The binder covers a patch of ribosome-recycling factor from the Patescibacteria group, where two loops, one bearing a tyrosine and the other a tryptophan, lie beside strands and a short helix. No binding was measured for this account; every structure and effect is predicted.

Target sequence: MSYQFVQFSQRADKTLDFIRGDVAQLRTGRASAQMLDIVSVEAYGTRMKVNELANISVPDPGMLVVTPWDKSLLPTIEKAIASSGLNLHPVVDGTIIRIVVPPLTEERRKELVKLLHQKIEAGRVMMRSVRTDAKKEIEDQEGQAGVSEDMIKADLETLEKKVKEYMEKIDALSADKEKELMTV

Starting minibinder: MSIEEKIREVLERIRFYNPNLAGRLYAGFKKMIEKGESEELLRKFLNMLINAEKFFIKEAEKEARQ

Co-folded model of the target and the binder:
């Protein structure tokens, strides 16, 4: 009987999804609505996010435009963005807030590439742990009725092929994100 | 109709256009009710919802004409 790779695939997919999310947090120098996701605004007696109180648009890669549904919130939202620690300088312009997003410096870009490589290596360590667990599960079949040494050998070869495919996916994520970070 | 019932009606209409936003706004509404926020604040919240709905209606009309 061959080893069932369902649990391995589930663990490996989970690991890959974690790496994707972790890498996605590394900011480029381009404006995106997600940049404001961490900004909390005191409104209507409670803490709310900017995207709950306003439409956020990106008219070009260097600018965010925030259009509050309630114009009376303009100063409150502006102040929350300015004090958020994101180093953004919002400017109220009529009924909207404009935010210029400056490009990354070369030094900051290099720092982000280093962080990317650290996150990717941590992800590879996690994937190697998934492989180690699966390898042990395959080898623990030894001595069970109907399990030959040739079956275990075939399962180990399949495991290595599957792990290689996941490592290639991790490498592609790293390459794509590095290219994104190095693009002006 | 009560202010809370009006809020629920607008949230259901927003859900048709943007269910994720409607869910987040509903969570905020529940927090306001749990805190016992004044009717004045609930009315301001309702007005904000109405403006958000107007935005989504106009976006849907624009998309339908392309």
């Amino acid at each position: 009987m061959s080893y069932q790779f369902v649990q391995f695939s589930q663990r490996a997919d989970k690991t890959l999804d974690f790496i994707r999310g972790d890498v996605a947090q590394l900011r480029t120098g381009r404006a995106s609505a997600q940049m404001l996701d961490i900004v909390s605004v005191e409104a209507y007696g409670t803490r709310m996010k900017v995207n709950e109180l306003a439409n956020i648009s990106v008219p070009d890669p260097g600018m965010l435009v925030v259009t509050p549904w309630d114009k009376s919130l303009l100063p409150t939202i502006e102040k929350a963005i300015a004090s958020s620690g994101l180093n953004l300088h919002p400017v109220v312009d009529g009924t909207i807030i404009r935010i210029v997003v400056p490009p990354l410096t070369e030094e900051r870009r290099k720092e982000l590439v280093k962080l990317l490589h650290q996150k990717i290596e941590a992800g590879r360590v996690m994937m190697r742990s998934v492989r180690t667990d699966a390898k042990k599960e395959i080898e623990d079949q030894e001595g069970q009725a109907g399990v030959s040494e040739d079956m275990i050998k075939a399962d180990l070869e399949t495991l290595e092929k599957k792990v290689k495919e996941y490592m290639e996916k991790i490498d592609a994520l790293s390459a794509d994100k590095e290219k994104e970070l190095m693009t002006v | 109709m009560s202010i809370e019932e009006k809020i629920r009606e607008v949230l259901e209409r927003i859900r048709f256009y943007n269910p994720n936003l409607a869910g987040r706004l509903y969570a905020g509404f529940k927090k306001m009710i749990e805190k016992g926020e004044s009717e004045e604040l609930l009315r301001k919240f309702l007005n904000m919802l109405i403006n958000a709905e107007k935005f989504f209606i106009k976006e849907a009309e624009k998309e339908a004409r392309q």

Each mutant makes replacements in the binder and is compared with the template, the best design so far.

True or false: K44F would boost predicted affinity.

Result: False; predicted affinity goes down, and the template stays. Binder Lys44, in helix 3, lies against target Tyr44. With phenylalanine there, no reliable complex emerges. Lysine's flexible, charged chain may suit this spot better than a rigid ring.

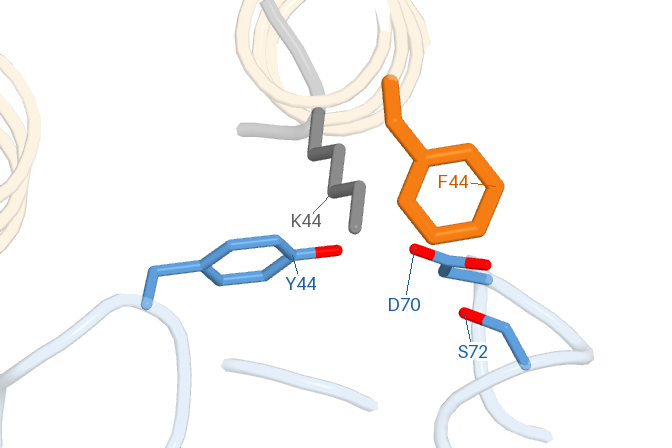
K44F near target Tyr44, Asp70 and Ser72, with the old side chain gray, the new one orange and target residues blue. The close-ups each come from a single predicted structure, whose polar contacts are dashed; the description keeps to bonds found in a majority of the models.

Does N18D sacrifice predicted binding strength?

Result: No, predicted strength improves greatly, making this the template. Neither residue at binder loop position 18 steadily touches the target. Elsewhere, binder Arg24 gains packing and a backbone hydrogen bond with target Asn51, and binder Met48 reaches target Leu53. The effect seems indirect; aspartate may steady the start of helix 2.

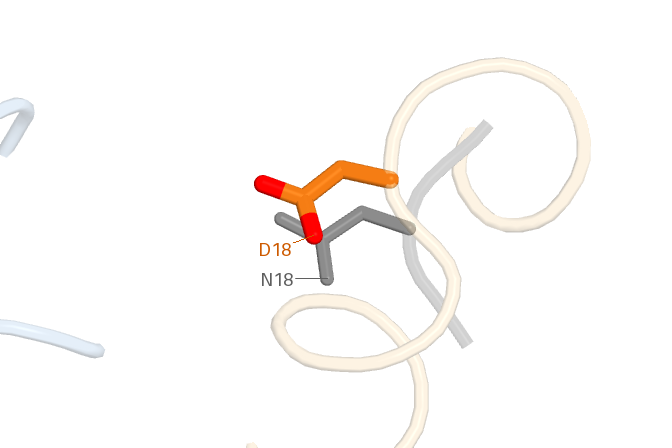
N18D, with no target residue close enough to draw.

Does K31R/E37D outperform the template in modelled binding?

Result: No, they are predicted to perform alike, so the template remains. In binder helix 2, Lys31 only grazes target Thr46 and Arg47, whereas Arg31 hydrogen-bonds to the latter's backbone. In the binder's following loop, Glu37 rests on target Gly45, but the shorter Asp37 merely brushes target Tyr44. Gain and loss may cancel.

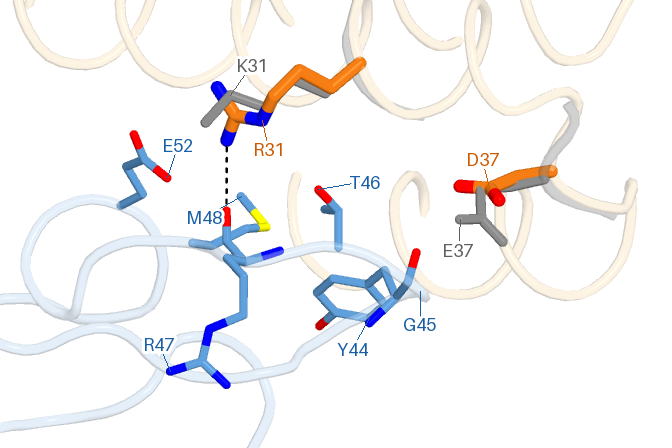
K31R/E37D with target Tyr44, Gly45, Thr46 and Arg47.

Would A52P bind any differently from the template in the model?

Result: Yes, it is predicted to bind far more weakly and is dropped. Binder Ala52 sits against target Trp69, and the mutant finds no dependable placement. Proline lacks the backbone hydrogen a helix needs, so it probably distorts helix 3.

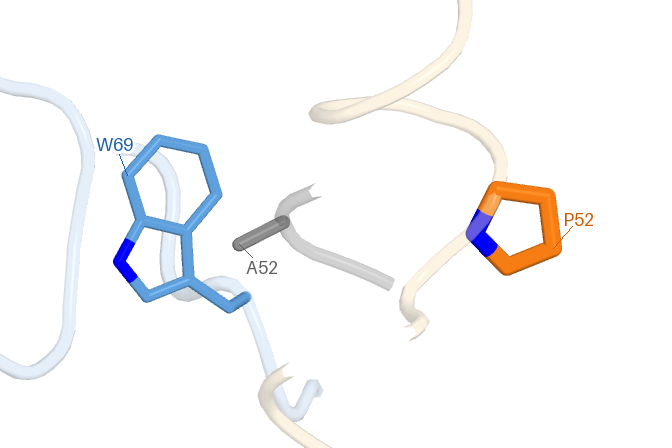
A52P laid onto the template's pose, beside target Trp69.

Is L41E/A52M predicted to be affinity-enhancing, affinity-reducing or affinity-neutral?

Result: Affinity-reducing in the model, so neither replacement is kept. In binder helix 3, Leu41 packs against target Tyr44, which Glu41 hardly reaches, while Met52 keeps alanine's contact with target Trp69. Binder Arg24 trades its bonds to target Asn51 for a salt bridge with target Glu52. Losing nonpolar cover on the tyrosine is a plausible cost, though the two replacements cannot be separated.

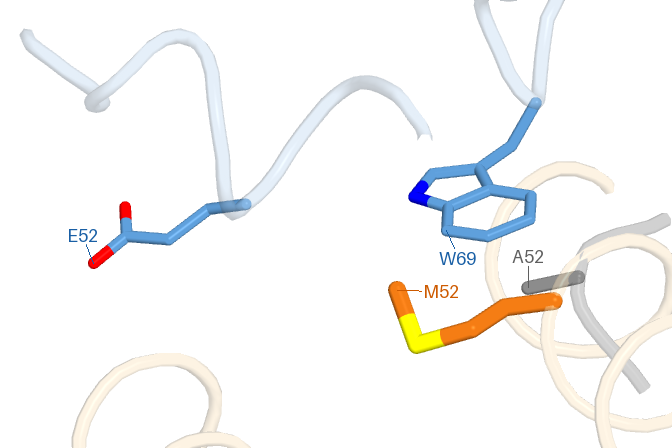
A52M with target Glu52 and Trp69.

Could you tell me whether E37V loses or gains predicted affinity?

Result: It gains predicted affinity and becomes the template. Binder Val37 rests on target Gly45, as glutamate did, and binder Arg24 loses its packing on target Asn51. These contacts do not explain the gain, though a compact, uncharged side chain may sit more easily against glycine's bare backbone.

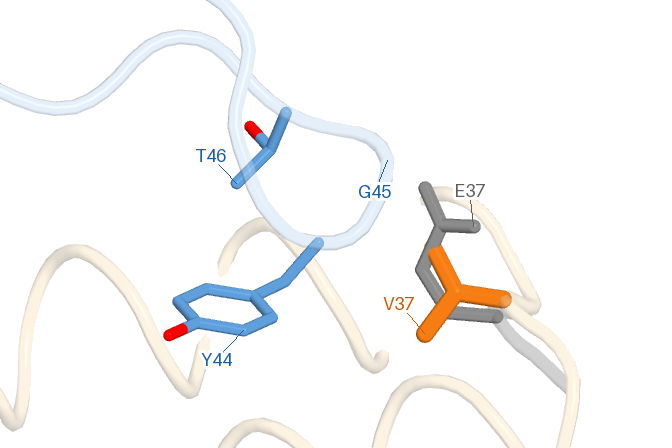
E37V with target Tyr44, Gly45 and Thr46.

True or false: F55L/F56M would raise computed affinity.

Result: False; computed affinity falls, and the template stands. In binder helix 3, Phe55 spans target Asn55 and Trp69, while Leu55 reaches only the tryptophan. Binder position 56 has no lasting contact either way. Binder Met48 also loses target Leu53, and binder Asn51 its packing on target Trp69, suggesting a looser fit along this helix.

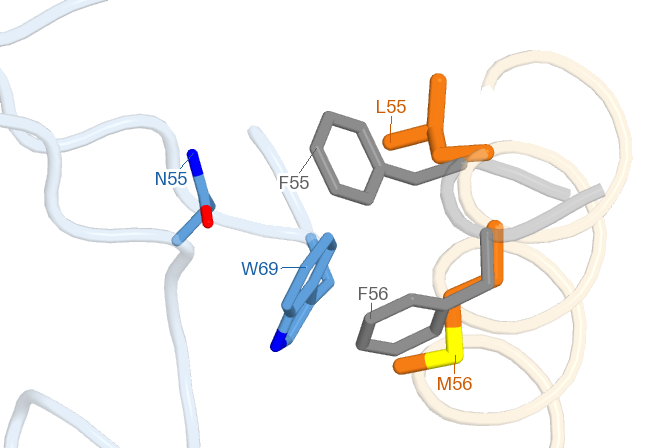
F55L/F56M with target Asn55 and Trp69.

Does A52P, made in the present template, sacrifice modelled binding strength?

Result: Yes, much of the modelled strength is sacrificed, and the mutant is discarded. Binder Pro52 loses alanine's contact with target Trp69, and the binder shifts: its Leu25 leaves target Glu52 and, along with its Leu21, meets the tryptophan. A distorted helix is again the likely cause.

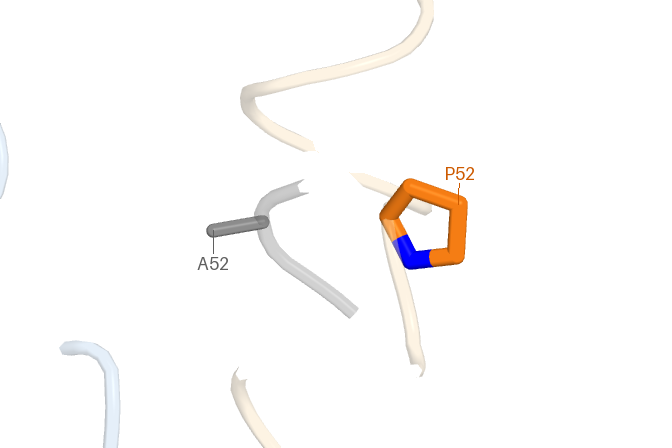
A52P with the old binder laid onto the new pose and no target residue near enough to draw.

Is M48W expected to outperform the template at binding?

Result: No, it is expected to underperform badly and is set aside. Binder Met48, in helix 3, touches target Tyr44, Leu53, Trp69 and Asp70. Tryptophan keeps only target Trp69 and adds target Asn55 as the binder moves. Its bulky rings probably cannot fit where flexible methionine bridges both target loops.

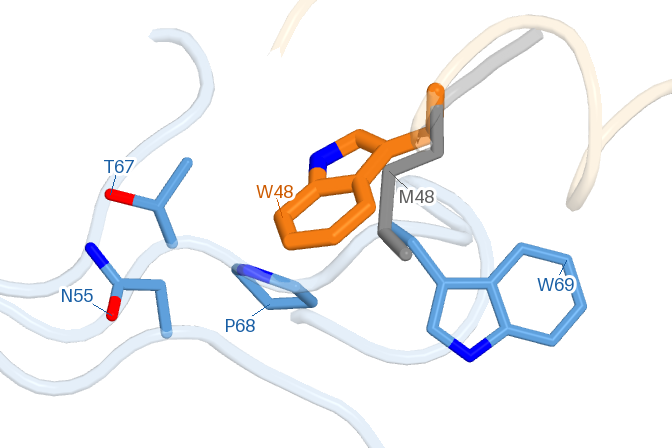
M48W with the old binder laid onto the new pose, near target Asn55, Pro68 and Trp69.

Would R24S/K31R change how strongly the binder is predicted to bind?

Result: Yes, it is predicted to bind more strongly and takes over as template. In binder helix 2, Ser24 gives up arginine's hydrogen bonds to target Asn51 but forms one with target Glu52. Binder Arg31 bonds to target Thr46 and the backbone of target Arg47, where lysine only skimmed the threonine. A short donor and a long one may each match the distance to their partners, but neither earns sole credit.

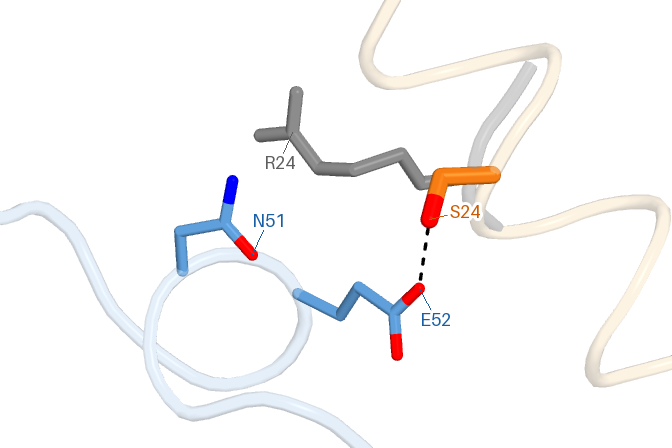
R24S with target Asn51 and Glu52.

In the model, is L25Q affinity-enhancing, affinity-reducing or affinity-neutral?

Result: Affinity-neutral by prediction, leaving the template unchanged. Binder Leu25, in helix 2, leans on target Glu52. Glutamine does too, adding a hydrogen bond to its backbone. That bond may only repay the cost of shielding a polar group from water.

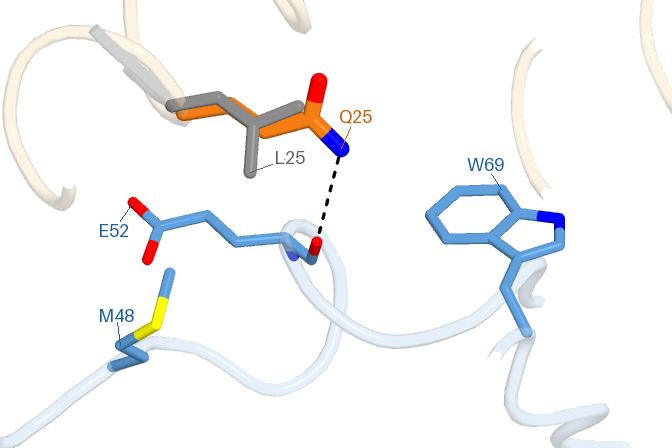
L25Q with target Met48, Glu52 and Trp69.

Does L21K lose or gain computed affinity relative to the template?

Result: It loses computed affinity and is not kept. Binder Leu21, in helix 2, lies on target Glu52; lysine instead reaches target Trp69 and hydrogen-bonds to the backbone of target Asn51. Binder Ser24 loses target Glu52, and binder Arg31 swaps its bond to target Thr46 for a salt bridge with that glutamate. The new contacts apparently fail to replace the old.

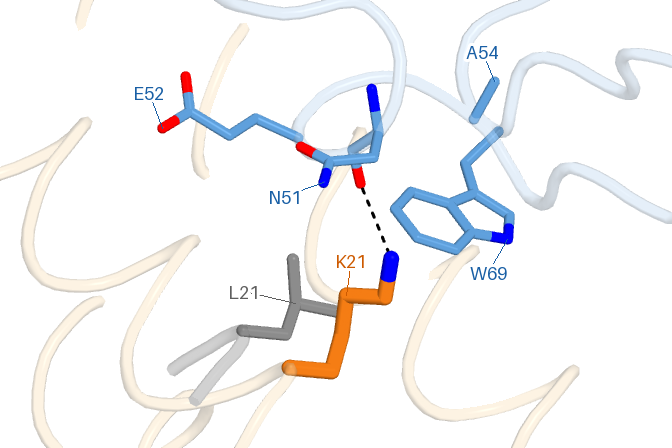
L21K with target Asn51, Glu52 and Trp69.

True or false: F55L alone would boost predicted affinity.

Result: False; predicted affinity drops, and the template holds. Binder Leu55 again keeps target Trp69 but misses target Asn55. Phenylalanine's broad ring seems needed to cover both, and this replacement could account for the decline with F55L/F56M.

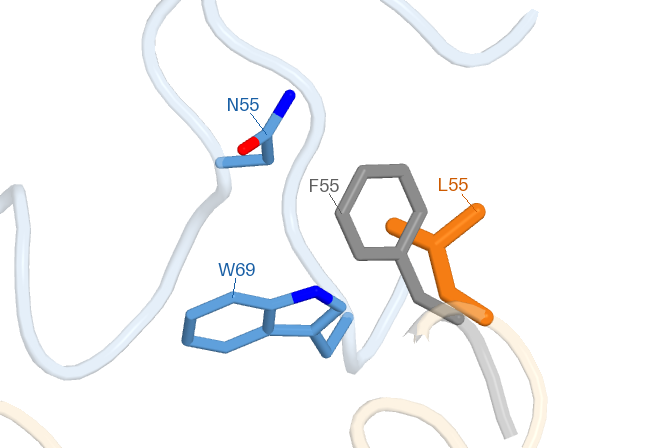
F55L with target Asn55 and Trp69.

Does K35Q/F45L give up predicted binding strength?

Result: Yes, a great deal in the model, so it is dropped. In the template, binder Lys35 in helix 2 hydrogen-bonds to the backbone of target Gly45, and binder Phe45 in helix 3 meets target Tyr44. The mutant's placement is too uncertain to interpret. Either shortened side chain could loosen the hold on this loop.

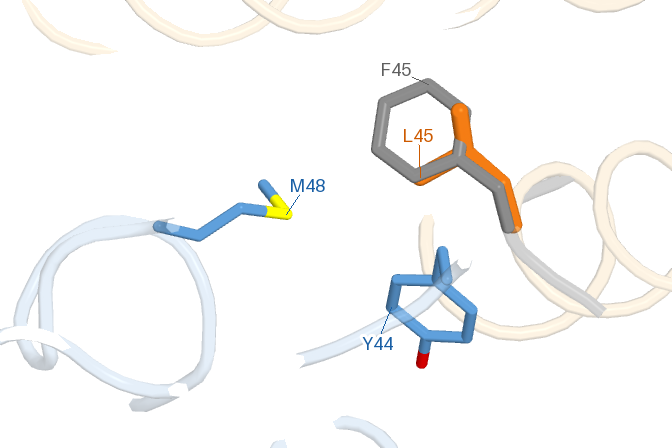
F45L laid onto the template's pose, with target Tyr44 and Met48.

Does F45W outperform the template in computed binding?

Result: No, they are computed to perform alike, and the template is retained. Binder Trp45 keeps phenylalanine's contact with target Tyr44 and adds target Met48. However, binder Arg31 loses its bond to target Thr46, and binder Phe55 loses target Trp69. There appears to be room for a larger aromatic, without net benefit.

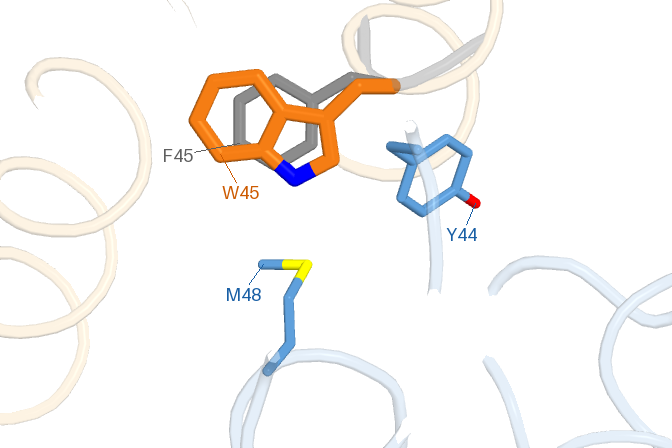
F45W with target Tyr44 and Met48.

Would L25R be expected to bind any differently from the template?

Result: Yes, it is expected to bind much more weakly and is discarded. Like glutamine, binder Arg25 packs against target Glu52 and bonds to its backbone. Yet binder Leu21 loses its packing on that glutamate, and binder Ser24 its hydrogen bond to it. Since glutamine is tolerated, arginine's size or charge is a likelier problem than polarity itself.

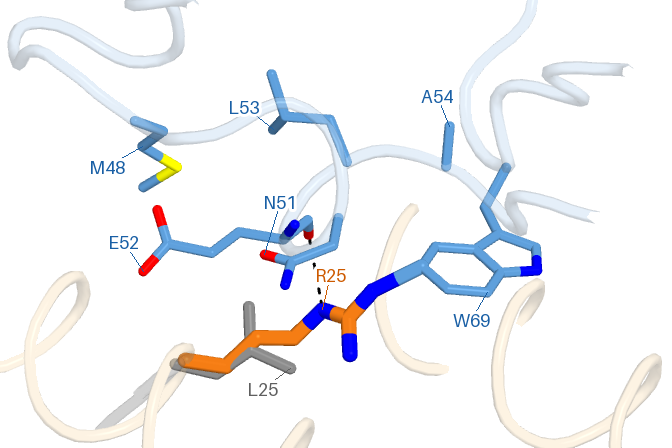
L25R with target Asn51, Glu52, Leu53 and Trp69.

Is the predicted effect of R31Y/F45M affinity-enhancing, affinity-reducing or affinity-neutral?

Result: Strongly affinity-reducing by prediction; the template stays. The mutant removes binder Arg31, which bonds to target Thr46 and Arg47, and the ring of binder Phe45 beside target Tyr44. No trustworthy complex results. Both mutants lacking an aromatic at binder position 45 fare badly, but each carries a second replacement.

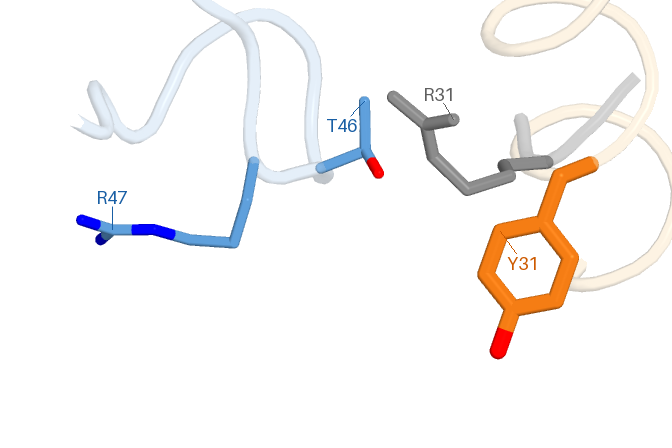
R31Y laid onto the template's pose, with target Thr46 and Arg47.

Can you say whether S24R/V37K loses or gains modelled affinity?

Result: It loses modelled affinity and is not adopted. Binder Arg24 regains hydrogen bonds to target Asn51, giving up serine's bond to target Glu52. Binder Lys37 rests on target Gly45, as valine does, and bonds to its backbone, while binder Lys35 loses that bond and binder Arg31 loses its bond to target Thr46. The two lysines may compete, though either replacement could be responsible.

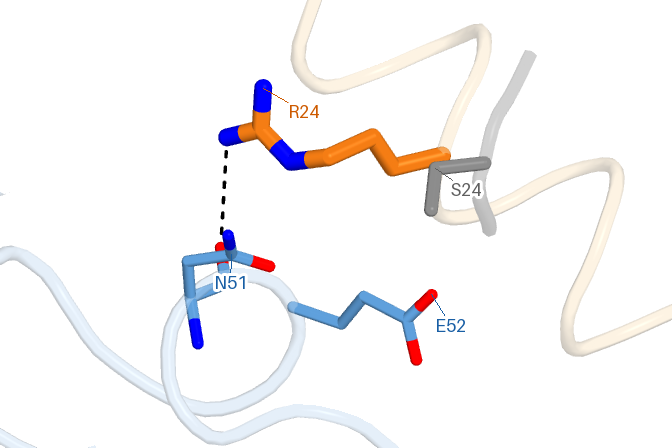
S24R with target Asn51 and Glu52.

The best design carries N18D, R24S, K31R and E37V. It has a confidently modelled interface and is predicted to bind far better than the start.

Final sequence: MSIEEKIREVLERIRFYDPNLAGSLYAGFKRMIEKGVSEELLRKFLNMLINAEKFFIKEAEKEARQ

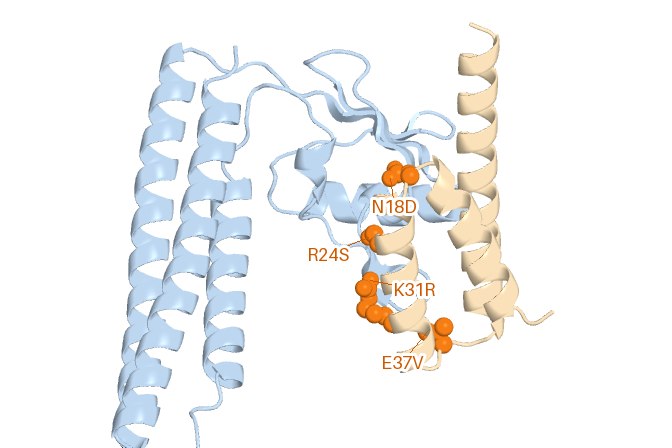
The final complex, with the target pale blue, the binder pale orange and side chains that differ from the start as orange spheres.

The predictions favor largely nonpolar cover for the target's two aromatic residues. Binder Met32, Leu41, Lys44 and an aromatic at position 45 surround target Tyr44. Binder Ala52 and Phe55 meet target Trp69, binder Asn51 bonds to its backbone, and flexible binder Met48 links the two sites.

Around these, the predictions favor binder Leu21 and a leucine or glutamine at position 25 against target Glu52, with binder Val37 over target Gly45. Hydrogen bonds come from binder Lys35 to that glycine's backbone and from the binder pair Ser24 and Arg31 to target Glu52, Thr46 and Arg47. Binder Asp18 helps without steady contact.

In the binder, the predictions argue against proline at 52, tryptophan at 48, phenylalanine at 44, leucine at 55, and long positive side chains at 21 or 25. An added hydrogen bond offers little when it displaces those already in place.